The difficulty of this site is that it asks a binder for two kinds of chemistry at once. One part is a β-strand whose backbone can pair with a strand from a partner, flanked by greasy side chains that need covering. Beside it runs a helix that mixes small and oily residues with acidic ones, and a basic residue sits close by. A binder has to satisfy the backbone, cover the oily surface and place its charges with care, all on one small face.

The target is a restriction endonuclease type IV Mrr domain-containing protein from unclassified Syntrophaceae, and the sequence here may be only one domain of it. The binder is a minibinder of 65 residues. Every structure and every binding outcome described here is computed; none has been measured.

Target sequence: MREAMTEAEIHRLGVQIIRDELEREGWSILDINVNPKINPQIIARKNGTLGHVLIRTACHPKKGRIEDDYIIARCLEHASQLRAVCFFAGVRVSHAEASIRGEEQYMGTPIRGEGILVAYSGLEELRPEAVMTARGI
Starting binder sequence: MKKIRVVLELPKGGNTVSAEKEVEDDLTPKEERKVLKELKKEVLKKAGLKKKPKGANLRLFIYYI

A model of the two together, with the target as the first chain:
């Protein structure tokens, strides 16, 4: 039986994908957390930089976004206390074969055990300005 | 520029085969799908297959550079 992936499965998938991409880019993975209520999802190190990576994954056509600016602020404070840089990775996932065929109504529903399309723009460094800019119109 | 990559993971214990191509950012959705179709055919050919076998995992990646 073909079943759609749950939100929790999609979150876990996005974390695993970003872990693989970070390793491919030369990061050493120090810790992973796939619980959607815990941040950061990944702690990693590259070239002397300790990174706290927040990962959000959504189904086509949406891209993962951090829910609330206070999450950004809390994660920046935590990272600062540990002398880490805070990053965000926003991920969009789509059903692979639907994407190849251009079947828009099915692209946003990844199926358990079937292929996926991942759209990813790399790590975005989070800075205090990101929170203040959103408020400072 | 963006990079489109297709990865075919054969069933557990099997080989992983990939193909990729750099393309302009301004491809239409139709042109993008054409590249995806071409890369899928390429990975199947590399694996000696005509279609994706059951249990294989097809992963597609779009990296915005």
């Amino acid at each position: 039986m073909r079943e759609a992936m749950t939100e929790a499965e999609i979150h876990r998938l996005g974390v695993q994908i970003i872990r693989d991409e970070l390793e491919r880019e030369g990061w050493s993975i120090l810790d992973i957390n796939v619980n959607p209520k815990i941040n950061p999802q990944i702690i990693a190190r590259k070239n002397g930089t300790l990174g706290h990576v927040l990962i959000r994954t959504a189904c086509h056509p949406k891209k993962g976004r951090i829910e609330d600016d206070y999450i950004i602020a809390r994660c920046l404070e935590h990272a600062s206390q540990l002398r880490a840089v805070c990053f965000f990775a926003g991920v969009r996932v789509s059903h692979a074969e639907a994407s190849i065929r251009g079947e828009e109504q099915y692209m946003g529903t990844p199926i358990r055990g079937e292929g996926i399309l991942v759209a990813y723009s790399g790590l975005e460094e989070l800075r205090p300005e990101a929170v203040m800019t959103a408020r400072g119109i | 520029m963006k990079k489109i990559r297709v990865v075919l993971e054969l069933p557990k214990g099997g080989n992983t085969v990939s193909a990729e191509k750099e393309v302009e950012d301004d491809l239409t959705p139709k042109e993008e799908r054409k590249v995806l179709k071409e890369l899928k055919k390429e990975v199947l050919k590399k694996a000696g297959l005509k279609k994706k076998p059951k249990g294989a995992n097809l992963r597609l990646f779009i990296y915005y550079i």

In the starting model, the binder's third strand, L58 to Y64, pairs with target strand I116 to Y120. L60 is the central greasy contact, covering target A96, I100 and L117. The binder's first helix lies over the target helix: R33 and K37 rest on I100, and K40 forms a salt bridge with E97. This design is the first reference.

The first variant combines R33E and L60P. R33, on the binder's helix, packs against target I100 and G102; L60, mid-strand, covers A96, I100 and L117 and pairs through its backbone with I116 and V118. As far as binding the target goes, R33E with L60P is predicted to be strongly detrimental, and the reference stays. The model no longer places either residue reliably. A likely contributor is that proline has no backbone N–H to offer a neighboring strand.

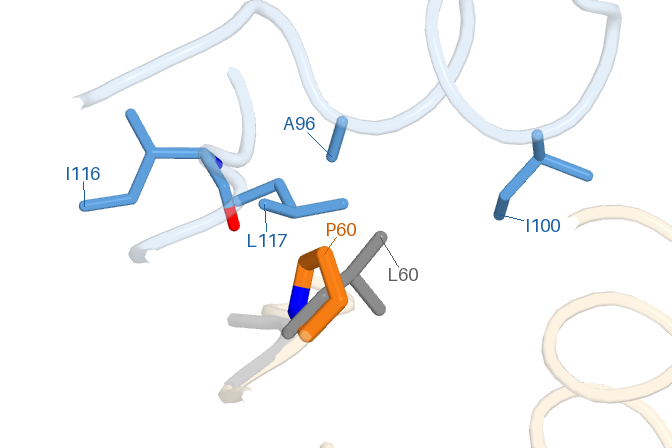
Mutation L60P laid onto the earlier design's pose, with the old side chain in gray, the new one in orange and target residues A96, I100, I116 and L117 in blue. Throughout, dashed lines are the polar contacts of just the one model drawn; only those that persist from model to model count as bonds in the text.

The next variant pairs R33K with L58I. R33 makes the same contacts with I100 and G102, while L58 begins the strand pairing through a backbone hydrogen bond with I116. I'd call R33K plus L58I a predicted loser for binding the target, and by a large margin, so the reference is unchanged. Neither new residue has a dependable position. Both swaps are chemically mild, and the contacts do not explain so large a drop.

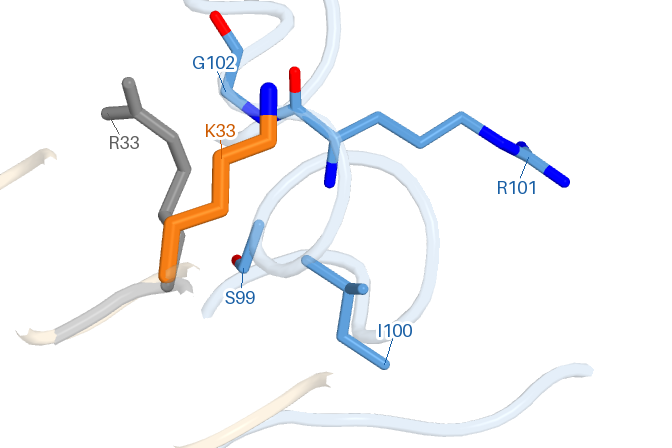
Mutation R33K laid onto the earlier design's pose, beside target residues S99, I100, R101 and G102.

R33N and Y64D come together next. R33 again covers I100 and G102; Y64, near the end of the strand, packs on target S121 and hydrogen-bonds through its backbone with Y120. Our calculations indicate that R33N with Y64D strongly disfavors complex formation with the target, and the reference holds. The predicted interface is too uncertain to assign new contacts. Asparagine is much shorter than arginine, so it probably covers less of I100, though Y64D may share the blame.

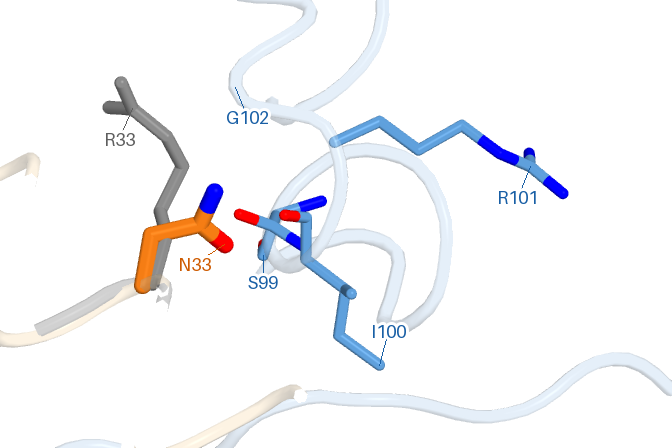
Mutation R33N laid onto the earlier design's pose, beside target residues S99, I100, R101 and G102.

Another variant joins R33M to K40A. The first removes the arginine over I100 and G102; the second removes the lysine that forms a salt bridge with target E97. As far as binding the target goes, the pair is predicted to be detrimental, again by a wide margin, and the reference remains. No reliable contacts can be read for M33 or A40. Alanine carries no charge to answer E97, which probably hurts, but the two effects cannot be separated.

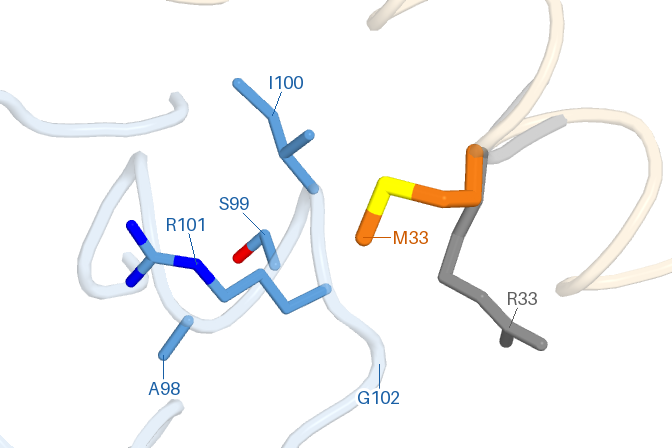
Mutation R33M laid onto the earlier design's pose, beside target residues A98, S99, I100, R101 and G102.

L60M is tested alone. L60 fills the greasy patch formed by target A96, I100 and L117, and its backbone pairs with I116 and V118. I'd call L60M neutral for binding the target, as predicted, and the reference keeps its leucine. M60 reproduces all of those contacts. Methionine is also oily and of similar size, which probably explains why the exchange costs so little.

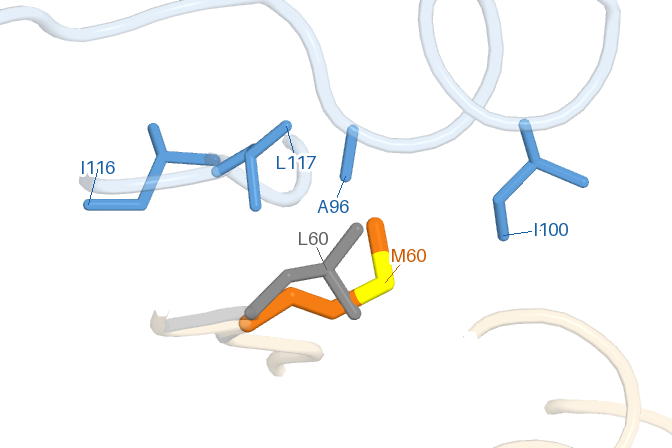
Mutation L60M beside target residues A96, I100, I116 and L117.

The strand is then changed at two places, with L58N and L60E. L58 contributes its backbone hydrogen bond with I116, and L60 its packing on A96, I100 and L117 along with its own backbone pairing. Our calculations indicate that L58N with L60E disfavors complex formation with the target, a plain loss, and the reference stands. Neither residue settles into a trustworthy position. A negative charge at 60 would have to face an oily patch, a probable reason for the loss.

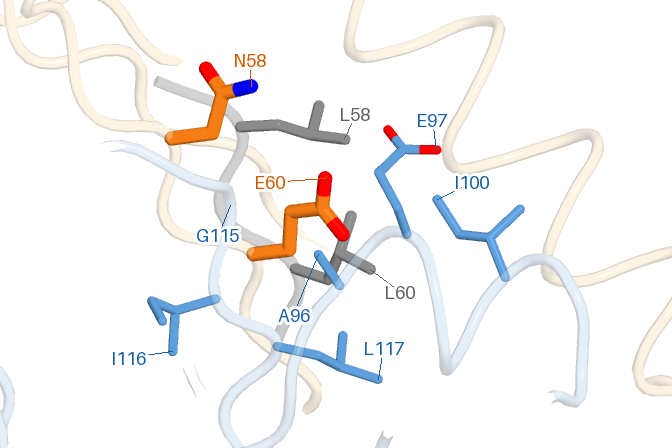
Mutations L58N and L60E beside target residues A96, E97, I100, G115, I116 and L117.

K37M and F61W follow as a pair. K37 lies along the binder helix with its chain against target I100, and F61, on the strand, packs on V118. As far as binding the target goes, K37M with F61W is predicted to be severely detrimental, so nothing is carried forward. The modelled placement is unreliable at both positions. Tryptophan is bulkier than phenylalanine and may not fit where F61 meets V118, but the lost lysine is an equally open suspect.

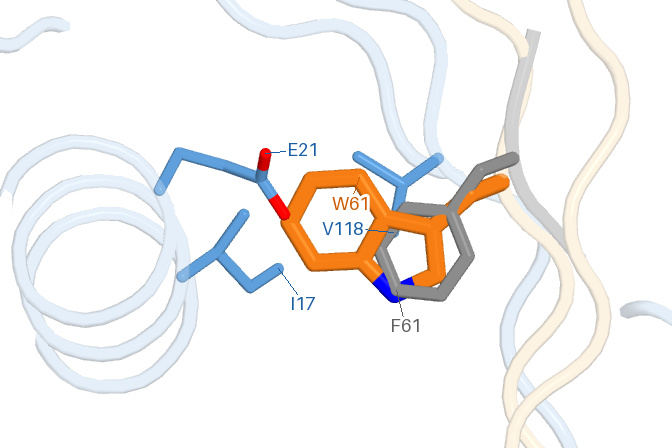
Mutation F61W beside target residues I17, E21 and V118.

The next variant carries R5F and I62V. R5, on the binder's first strand, sits uncomfortably near a like charge, target R24. I62 packs on L117 and A119 while its backbone pairs with V118 and Y120. I'd call R5F plus I62V a clear predicted loser for binding the target, by a large margin, and the reference is kept. The model commits to no contacts for F5 or V62. Valine is smaller than isoleucine and may cover less, yet that alone hardly accounts for the size of the fall.

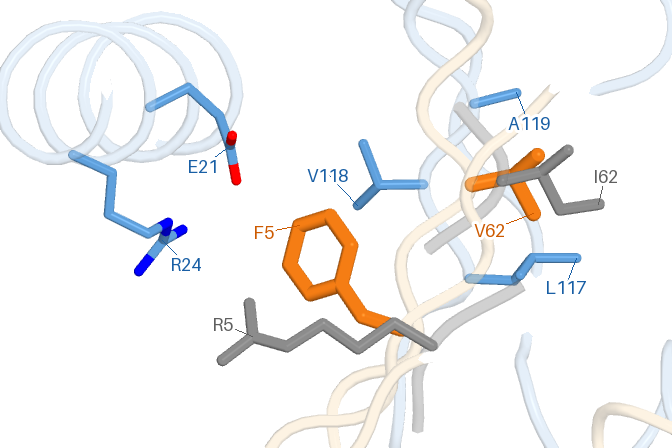
Mutations R5F and I62V beside target residues E21, R24, L117, V118 and A119.

L60I and F61E alter neighboring strand residues. L60 covers A96, I100 and L117 and pairs with I116 and V118; F61 packs on V118. Our calculations indicate that L60I with F61E strongly disfavors complex formation with the target, leaving the reference as it was. Neither side chain can be placed with confidence. Glutamate swaps an oily ring for a charge beside V118, a plausible cause, while the share owed to L60I stays unknown.

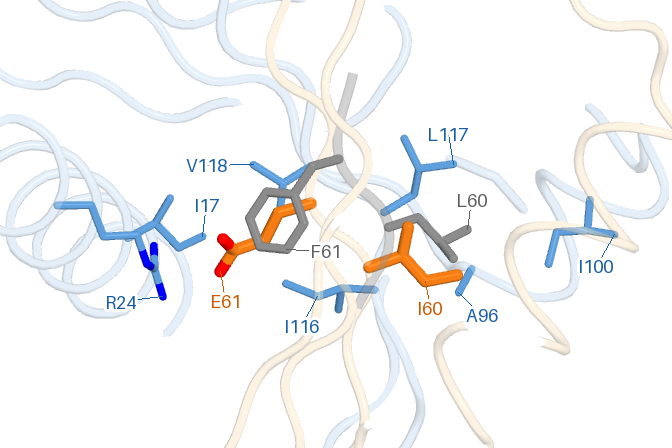
Mutations L60I and F61E beside target residues I17, R24, A96, I100, I116, L117 and V118.

On the helix, K37S is combined with K40R. K37 rests on target I100, and K40 holds its salt bridge with E97. As far as binding the target goes, the combination is predicted to be detrimental, a plain step down, and the reference keeps both lysines. This time the contacts are readable. R40 retains the salt bridge and also packs on E97 and I100, and binder L36 now reaches L117, but S37 makes only marginal contact with I100. Serine's short side chain probably gives up coverage that the gains do not repay.

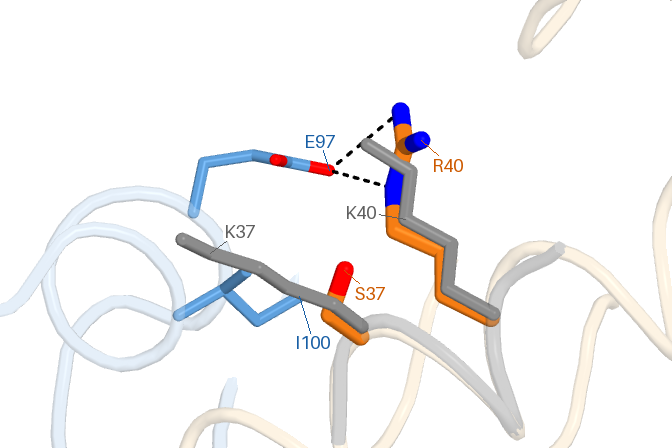
Mutations K37S and K40R beside target residues E97 and I100.

K37R and Y64Q come next. K37 packs on I100; Y64 packs on S121 and pairs through its backbone with Y120. I'd call K37R plus Y64Q a predicted winner for binding the target, a plain improvement, and this variant becomes the reference. R37 still covers I100 and Q64 still touches S121, though the backbone hydrogen bond at 64 is no longer seen. These contacts do not explain the gain, nor do they show which mutation brings it.

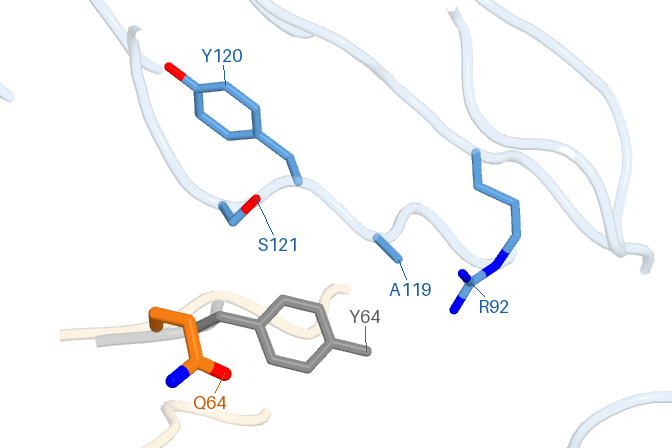
Mutation Y64Q beside target residues R92, A119, Y120 and S121.

From that reference, K40Y is made alone. K40 is the helix residue in a salt bridge with target E97. Our calculations indicate that K40Y favors complex formation with the target, and by a large margin, so it is carried forward. Y40 packs on I100, while binder K52, in a loop, takes over the salt bridge with E97, and L58 gains contact with A96. The likely benefit is that an aromatic ring covers oily I100 without leaving the acid unanswered.

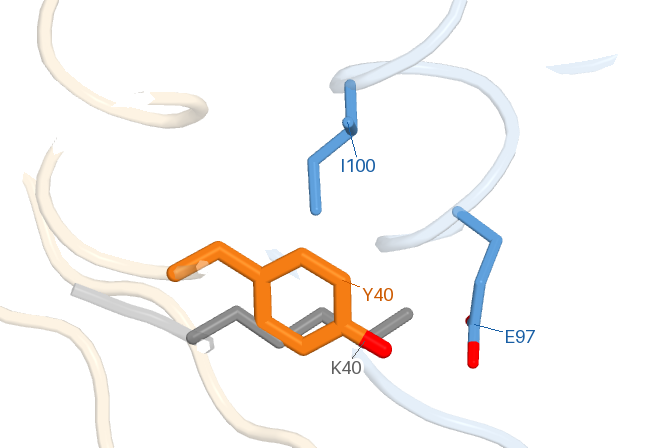
Mutation K40Y beside target residues E97 and I100.

L60M returns, now with Y63I. L60 still fills the patch of A96, I100 and L117, and Y63, farther along the strand, packs on target E21 and Y120. As far as binding the target goes, L60M with Y63I is predicted to be beneficial, a plain gain, and both mutations join the reference. M60 repeats the leucine's contacts, and I63 keeps only E21. Elsewhere, R5 packs on R24, L36 on I100 and L58 on G115, while L58 leaves A96. The extra packing may account for the gain, though the credit cannot be divided between the two.

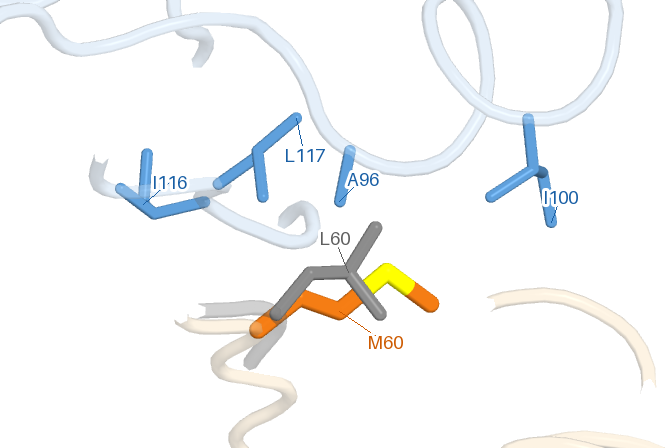
Mutation L60M beside target residues A96, I100, I116 and L117.

R37E reverses a charge on the helix. In the current reference, R37 packs on I100 and its side chain hydrogen-bonds to that residue's backbone. I'd call R37E neutral for binding the target, as predicted, and the reference keeps its arginine. E37 still packs on I100 but loses the hydrogen bond, and L36 and Y40 also lose their contact with I100. The contacts alone would suggest a cost, so they do not explain the even result.

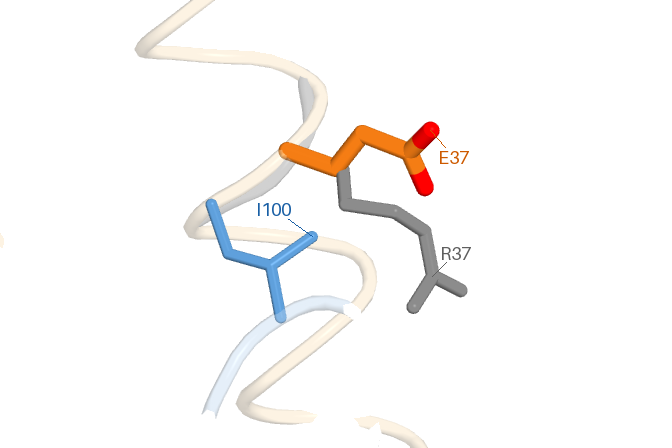
Mutation R37E beside target residue I100.

R37K and M60L bring back two earlier side chains. R37 packs on and hydrogen-bonds to I100; M60 covers A96, I100 and L117 and pairs through its backbone with I116 and V118. Our calculations indicate that R37K with M60L is neutral toward complex formation with the target, and the reference is retained. K37 packs on I100 without the hydrogen bond, and L60 matches M60. L58 regains A96 and R59 touches I116, whereas R5 loses R24 and L36 loses both I100 and L117. The similar character of the old and new residue at each position probably keeps the balance level.

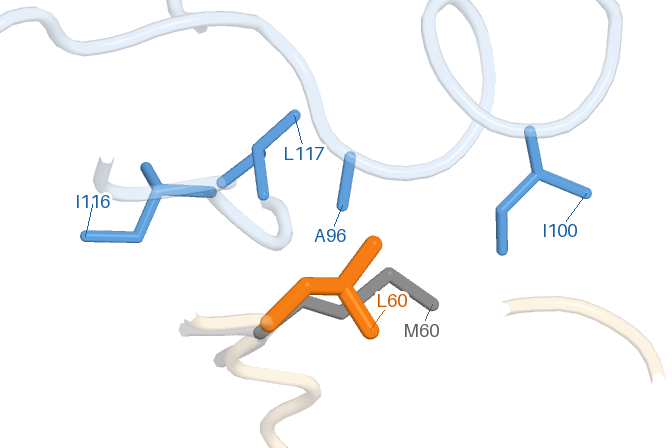
Mutation M60L beside target residues A96, I100, I116 and L117.

Another variant joins Y40K to K52R. Y40 packs on I100, and K52 supplies the salt bridge with E97. As far as binding the target goes, Y40K with K52R is predicted to be detrimental, a plain loss, and the reference survives. K40 takes back the salt bridge, while R52 only grazes G113 and E114 in a target loop. R59 gains I116, but L36 loses I100 and L58 loses G115. The likely cost is the aromatic cover over I100, since the charge on E97 is still answered.

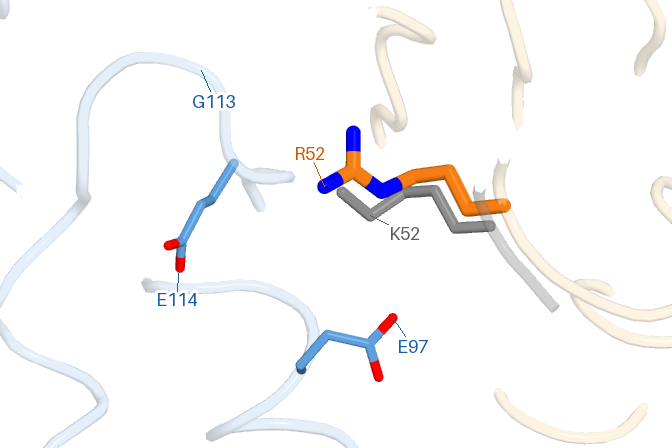
Mutation K52R beside target residues E97, G113 and E114.

The best design is therefore the reference that enters this last comparison, carrying K37R, K40Y, L60M, Y63I and Y64Q. It is predicted to bind far better than the starting design, with a confidently modelled interface. In it, R5 forms a salt bridge with target E21 despite lying near R24, and the backbone at Q64 again pairs with Y120.

Final binder sequence: MKKIRVVLELPKGGNTVSAEKEVEDDLTPKEERKVLRELYKEVLKKAGLKKKPKGANLRMFIIQI

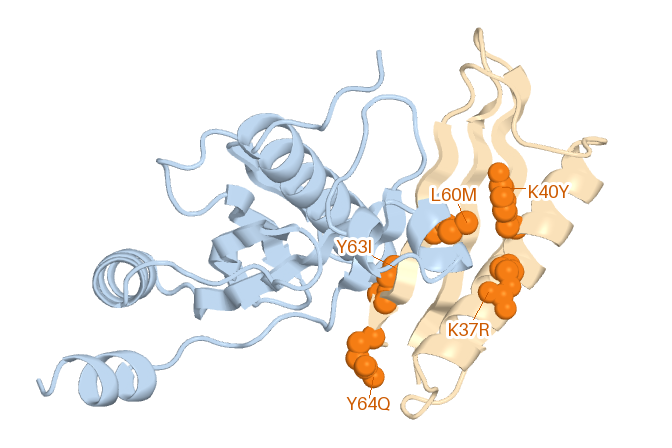
The whole final complex, with the target in pale blue, the binder in pale orange and the side chains that differ from the start as orange spheres.

What this target wants, as far as the predictions go, is a binder strand that pairs with I116 to Y120 and a helix that covers I100. Position 60 carries the center of the strand and favors a flexible oily side chain: leucine and methionine perform alike, while proline, glutamate and isoleucine appear only in losing combinations. Leucine at 58, phenylalanine at 61 and isoleucine at 62 are best left alone, although their replacements were always tested in company.

On the helix, position 40 gives the clearest lesson. Tyrosine over I100 is strongly favored as a single change, in a model where K52 is there to answer E97. Arginine at 33 is worth keeping, since every variant that replaces it falls far behind, though never as a single change. Position 37 is more forgiving: arginine, lysine and glutamate all keep contact with I100, whereas serine, tried only alongside K40R, is probably too short. Isoleucine at 63 and glutamine at 64 belong to improved designs, but neither has been isolated. The predictions favor avoiding charge against the oily patch of A96, I100 and L117, and avoiding short side chains where the helix must reach I100.